The target is a FadR family transcriptional regulator from Brucella intermedia.

Target sequence: METEAARLAALRITRKGLAHLEKMLAQRGSRDELDRETFVARDFAFHEAIVAASGNNALIEVYAFFSASIRESIEATLNGELPEPSDKAHRQIVEAIASGDPDKAGATVRRFMAPLIEELERLLAS

Starting binder sequence: NKKEEEEEKEKIKRKFFLLHILFILKMLESDDVEDMFSAYFEYRKILIEFFKKPDDEDGPEILEKNKKFFKDFYKALFKLEKDYYFDDDQ

Computed backbone of the complex, before any changes:
């Protein structure tokens, strides 16, 4: 979903849309600057903004349906159960979308998710 | 022993929490609606098989809550598939 949304966002991104993504990235900050509840909300808002930039209403609706579960995944990284994606990793998604290359945007989101998926698979295999 | 039973219940709850998060991340990672449906059916199968156990007193409520979630999610995925295959913007 977010991989496909990032691909579409790269094809459709406007100057205003990119400025909004940059704003959401900046407001996300780092986890040490905010209380956990506020950081979870802002990290979610950043990812939601990527999906909104896709311009695909079906993707937006499915992402909204998962909003509680996505927030739970963010909380799992903050609790130390999963590796926390870096600030650089979040910035790389925005840079990939700004490039206008849908394959680069998709690959960057996949790379963003991969450490989380690998650790989950390792934990579940034990 | 009650302590061992509580620890086992917590281990099982954590396993399902991790399975739920893995399912969500597989959904978010996917750019193919077929893989999204595959992840959906795999996760649904695991939950149904686990909560059929007769000694799980919370099982029926958990299954019913998850049944509604899967129904609503299947409808959302079906709408996504429709827009993906019938979307004519270039």

All structures and changes in binding described here are computed predictions, and none comes from a laboratory measurement.

## Design 1: D88→S

The first mutation replaces D88, a loop residue near the binder's C-terminus that makes no lasting contact with the target. The D88→S form is predicted to grip the target about as tightly as the starting binder, which remains the incumbent. The serine also stays clear of the target, so the lost charge probably matters little here. Elsewhere, binder E29 gains a salt bridge to target R110, without evident benefit.

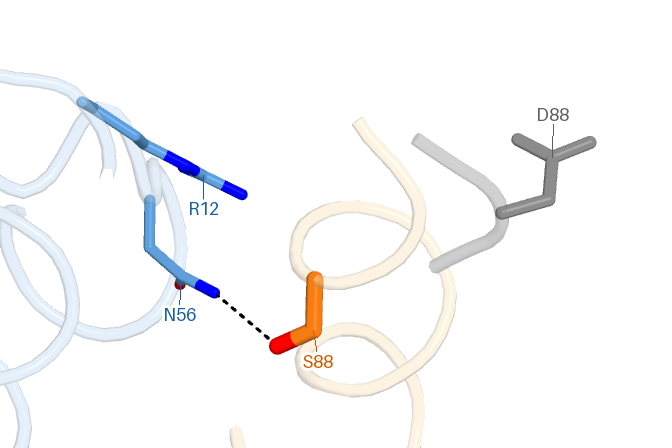
D88→S near target R12 and N56, with the old binder overlaid on the new pose, the old side chain in gray, the new one in orange and target residues in blue. In every panel, a dashed line is a polar contact in that particular model; some don't hold up in repeat predictions, and the text doesn't count them.

## Design 2: L22→V

L22, in the binder's first helix, lies against target I117, L120, E121 and L124. In terms of predicted binding, L22→V makes the binder inferior to the incumbent, and it is discarded. Valine keeps L120 and L124 but loses I117 and E121, although binder K26 now touches I117. The shorter side chain appears unable to span this largely hydrophobic patch.

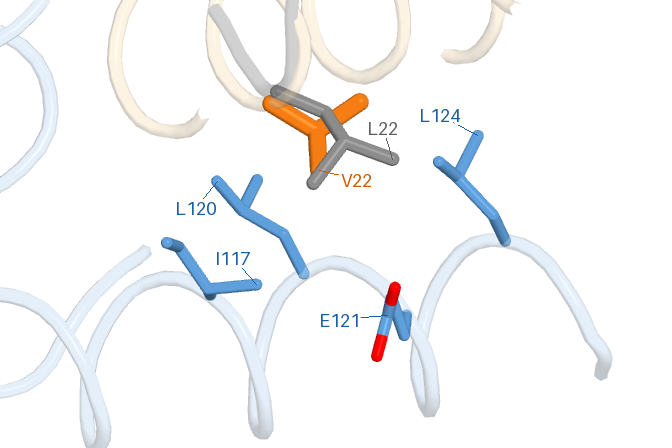
L22→V with target I117, L120, E121 and L124.

## Design 3: I21→V

The neighbouring binder residue, I21, rests on target E72, S73 and L120. The I21→V variant shows essentially unchanged binding in the model and is not retained. Valine gives up E72 but holds the others, while binder I24, K26 and A76 pick up target I70, I117 and F65, respectively. Either the contact with E72 contributes little or these gains offset it.

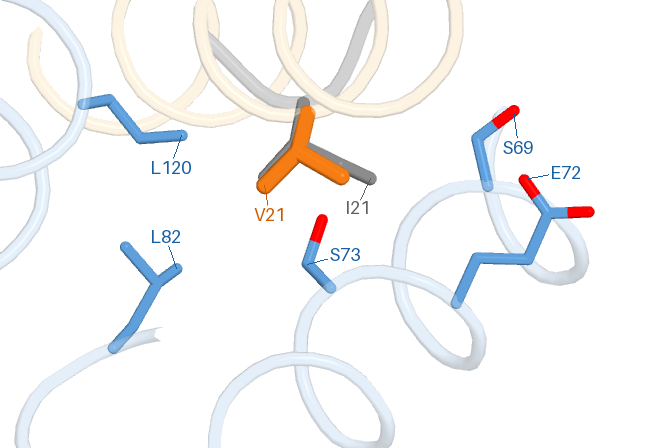
I21→V with target S69, E72, S73, L82 and L120.

## Design 4: D87→N

D87, in the binder's C-terminal loop, only grazes target N56. With D87→N present, the binder's hold on the target is expected to stay much the same, and the incumbent stands. The neutral asparagine finds no steady partner, suggesting that the original contact is incidental. Contacts gained elsewhere, from binder E29 to target R110 and binder A76 to target F65, bring no clear advantage.

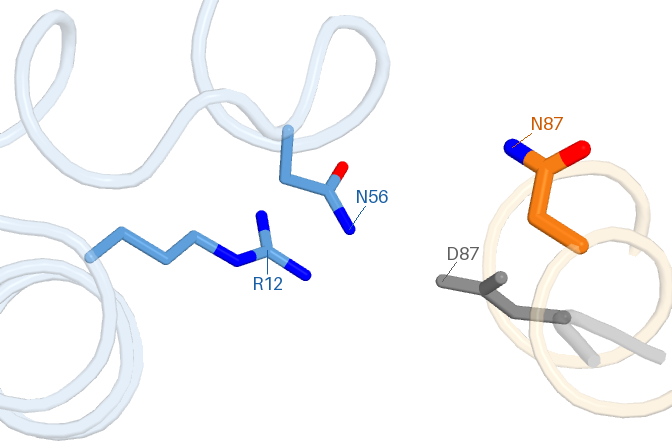
D87→N with target R12 and N56.

## Design 5: L19→D

This mutation puts a charge in place of L19, a residue of the binder's first helix that touches only target L124. The modelled binder engages the target no differently with L19→D, so leucine stays. Aspartate still lies against L124, and binder I24 gains target I70. Since burying a carboxylate is usually costly, the tolerance suggests that position 19 sits at a solvent-exposed edge.

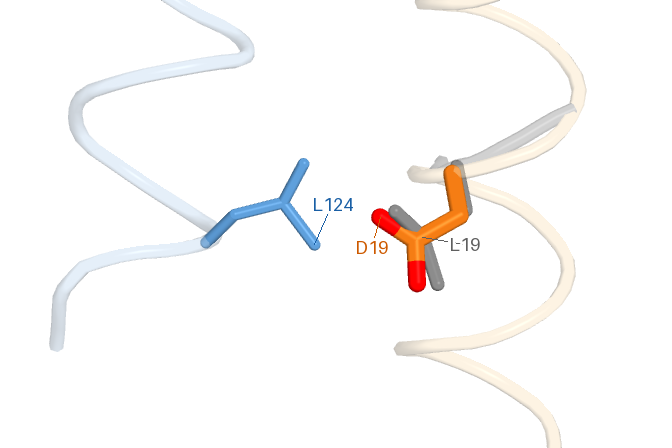
L19→D with target L124.

## Design 6: E29→Q

E29 ends the binder's first helix, hydrogen bonding through its backbone to target T3 and leaning on M113 and I117. Introduced into the binder, E29→Q gives a predicted affinity that is conserved, and the incumbent is unchanged. Glutamine keeps these contacts, meets target R110 and hydrogen bonds to its backbone. Nearby, binder K26 gains target I117, while binder L25 and D31 lose contact with target L120 and E4, respectively. The negative charge at position 29 seems dispensable.

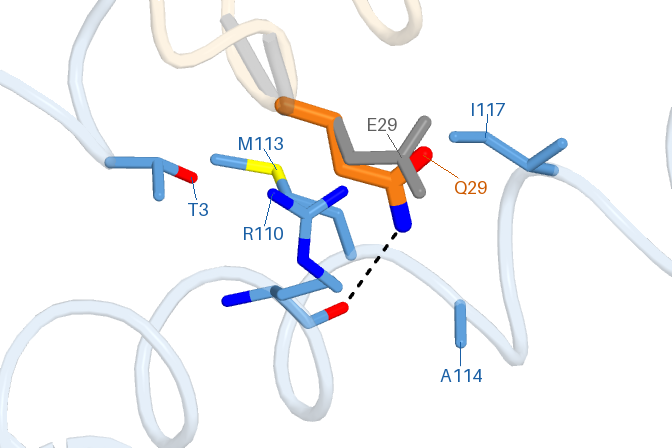
E29→Q with target T3, R110, M113, A114 and I117.

## Design 7: E29→V

The same binder glutamate, beside target T3, M113 and I117, now gives way to a small hydrophobic residue. The E29→V form is computed to grip about as tightly as the incumbent and is not adopted. Valine preserves the backbone hydrogen bond and touches target T3, R110, M113 and I117. Binder S30 adds a backbone hydrogen bond to T3, but binder L28 and D31 shed some contacts. Acid, amide and hydrocarbon all serve, perhaps because the backbone does much of the work.

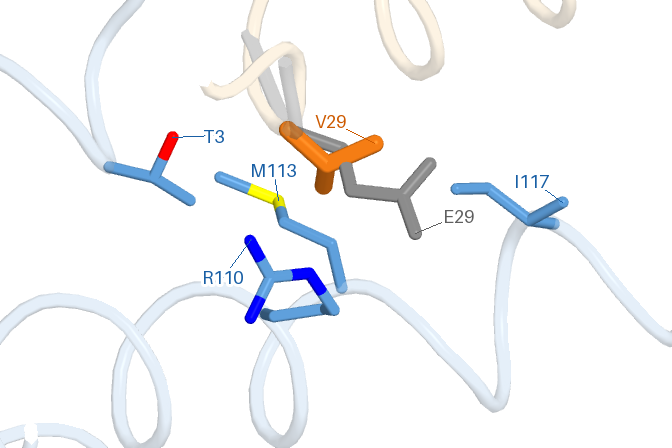
E29→V with target T3, R110, M113 and I117.

## Design 8: F73→L

F73 projects from the binder's third helix onto the target's aromatic pair, F65 and F66. In terms of predicted binding, F73→L makes the binder superior to the incumbent, and this design takes its place. Leucine touches both rings, and binder E29 gains a backbone hydrogen bond to target R110. As the partners of position 73 are unchanged, the benefit may lie in fit, with phenylalanine too bulky for the space beside them.

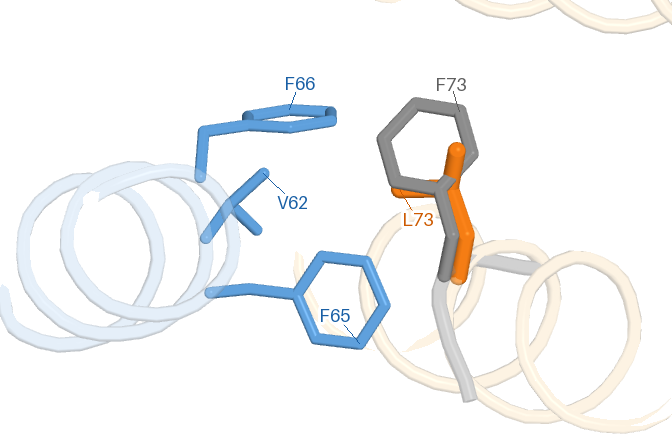
F73→L with target V62, F65 and F66.

## Design 9: L73→A

The newly installed binder L73, which contacts target F65 and F66, is cut back to a methyl group. The L73→A variant shows greatly improved binding in the model and becomes the incumbent. Alanine still reaches both rings, and binder I24, E29 and A76 gain contact with target I70, R110 and F65, respectively. Binder F69 loses target F65, binder L80 loses target L59, and the backbone bond from E29 to R110 disappears. The progression from phenylalanine through leucine to alanine suggests that the target's rings already fill this space, so that a small residue lets the helix settle more comfortably against them.

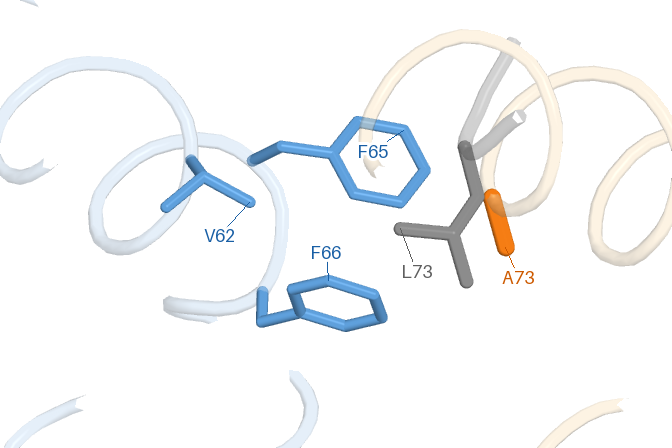
L73→A with target V62, F65 and F66.

## Design 10: D87→L

In the incumbent, which now carries A73, the loop residue D87 has no stable contact with the target. With D87→L present, the binder's predicted hold remains about the same, and aspartate is kept. Leucine is equally disengaged, although binder L80 recovers target L59. A hydrophobic side chain presumably offers nothing where there is no surface to bury it against.

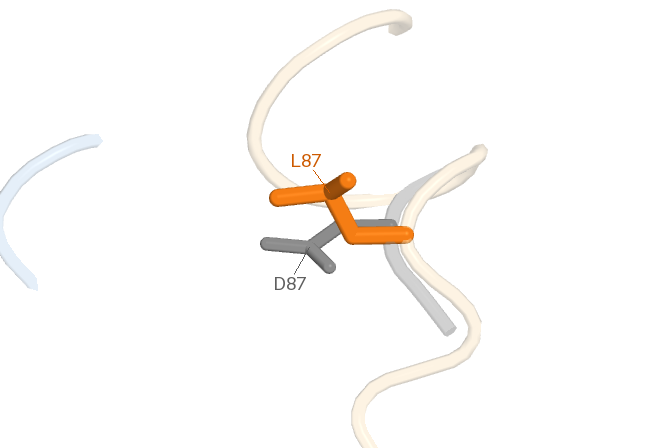
D87→L, with no target residue close enough to be drawn.

## Design 11: I21→L

Binder I21, set against target E72, S73 and L120, is exchanged for its isomer. According to the prediction, I21→L makes the binder attach neither better nor worse, and it is not carried forward. Leucine has the same partners, though binder F17 slips away from target A76. Together with the valine result, this implies that the site accepts aliphatic residues without a strict demand on branching.

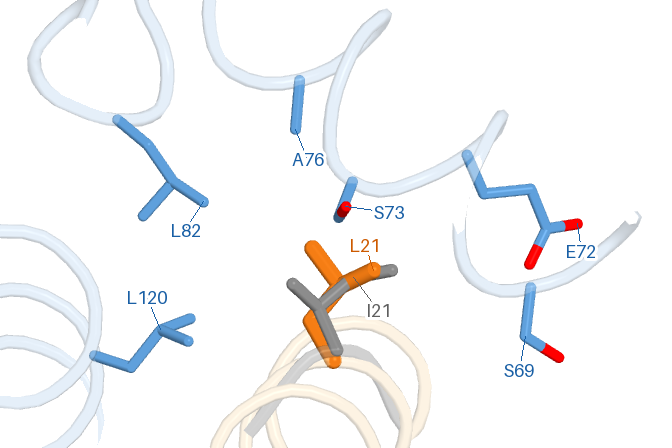
I21→L with target S69, E72, S73, A76, L82 and L120.

## Design 12: M27→F

M27, late in the binder's first helix, forms a backbone hydrogen bond with target M1 and nestles against M1 and F66. Introduced into the binder, M27→F compromises the predicted affinity, so methionine is retained. Phenylalanine keeps those interactions and adds target V62, while binder L80 regains target L59 and binder D31 parts from the like-charged target E4. These contacts do not explain the decline. One possibility is that a rigid ring crowds the region around F66, where flexible methionine can adapt.

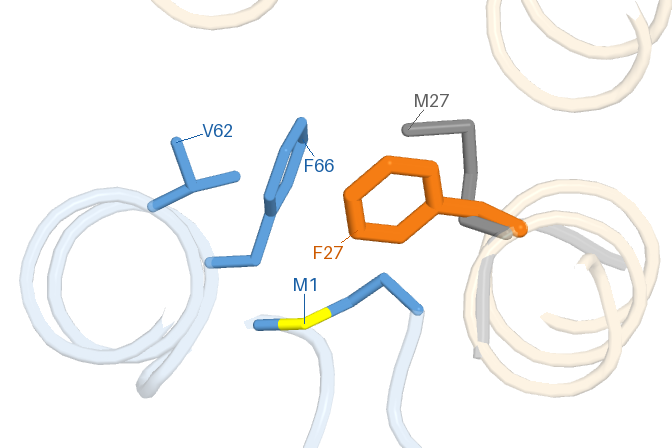
M27→F with target M1, V62 and F66.

## Design 13: Y84→E

Y84, in the binder's third helix, hydrogen bonds to target E4 and lies against E4, N56 and L59. The Y84→E form is predicted to grip the target far less tightly and is dropped. Glutamate maintains none of these contacts. It lacks both the broad ring and the hydroxyl donor of tyrosine, and its charge may be repelled by E4. Tyrosine thus appears to anchor this end of the helix, though the mutation cannot separate the roles of ring and hydroxyl.

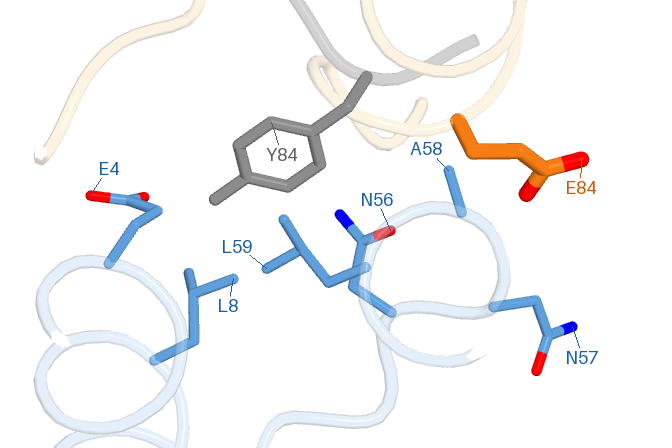
Y84→E with target E4, L8, N56, N57, A58 and L59.

## Design 14: K26→E

This mutation reverses the charge of K26, which reaches from the binder's first helix to form a salt bridge with target E121. In terms of predicted binding, K26→E leaves the binder far inferior to the incumbent, and lysine stays. The new glutamate sits close to E121, with no other contacts changing. The size of the penalty probably reflects an attraction being removed and a repulsion created in the same step.

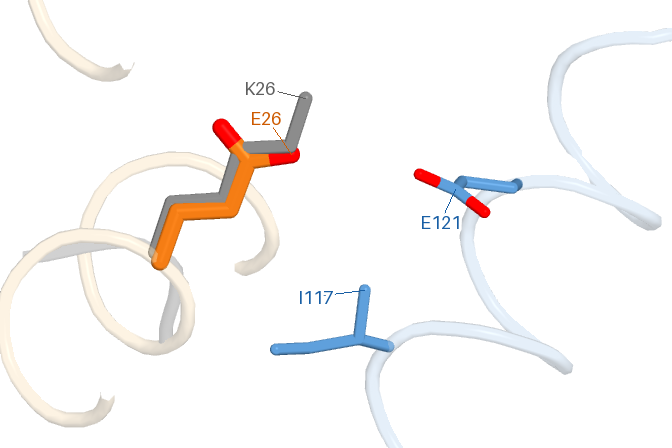
K26→E with target I117 and E121.

## Design 15: L19→S

Binder L19, whose sole partner is target L124, is replaced by a small polar residue. The L19→S variant shows much the same computed binding and does not displace the incumbent. Serine only brushes L124, while binder H20 gains a hydrogen bond to target E72 and fits less closely against target S69. As with aspartate, the result suggests that hydrophobic contact from this position is optional.

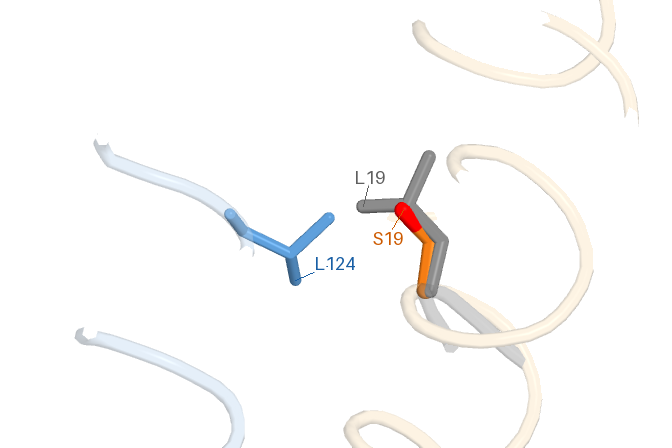
L19→S with target L124.

## Design 16: L22→F

An aromatic ring replaces binder L22, over target I117, L120, E121 and L124. With L22→F present, the binder's hold is expected to be maintained, and the incumbent stands. Phenylalanine covers the same patch. Binder K26, E29 and L80 gain contacts, while binder F23, I24 and L25 lose some. Set beside valine, this suggests that position 22 needs at least the reach of leucine, with extra bulk tolerated but unrewarded.

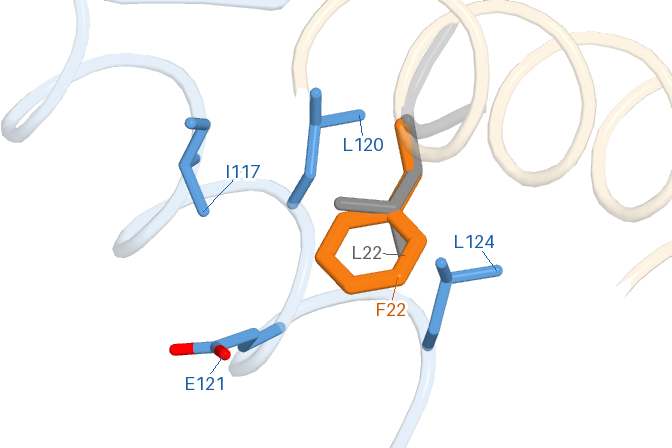
L22→F with target I117, L120, E121 and L124.

## What the target asks of a binder

The best design overall is design 9, which differs from the start only by F73→A. It is predicted to bind far better, with a confidently modelled interface.

Final binder sequence: NKKEEEEEKEKIKRKFFLLHILFILKMLESDDVEDMFSAYFEYRKILIEFFKKPDDEDGPEILEKNKKFFKDAYKALFKLEKDYYFDDDQ

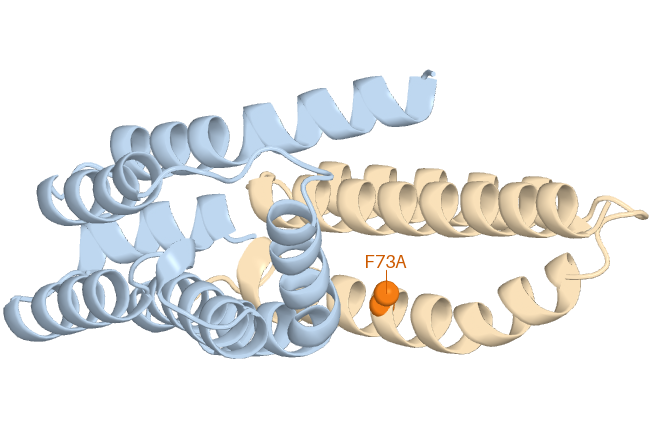
The final complex, with the target in pale blue, the binder in pale orange and the side chain that differs from the start as orange spheres.

The modelled interface rests mainly on the binder's first and third helices. In the first, L18, I21, L22 and L25 cover the target's hydrophobic stretch from L116 to L124, while F23, I24 and M27 gather around target F66. Binder residues 27 to 30 hydrogen bond through their backbone to the target's N-terminus. Several of these positions are unmutated here, so their importance is inferred from structure alone.

The predictions favor a small side chain at binder position 73, with alanine the best of those tried against target F65 and F66. They also favor a long hydrophobic residue at 22, methionine over phenylalanine at 27, a positive charge at 26 opposite target E121, and tyrosine at 84 beside target E4, N56 and L59. Position 21 accepts each aliphatic residue tried, and positions 19, 29, 87 and 88 appear permissive. The predictions argue against bulk beside the target's aromatic pair, against shortening position 22 to valine, and most strongly against glutamate at 26 or 84, where the target presents acidic residues of its own.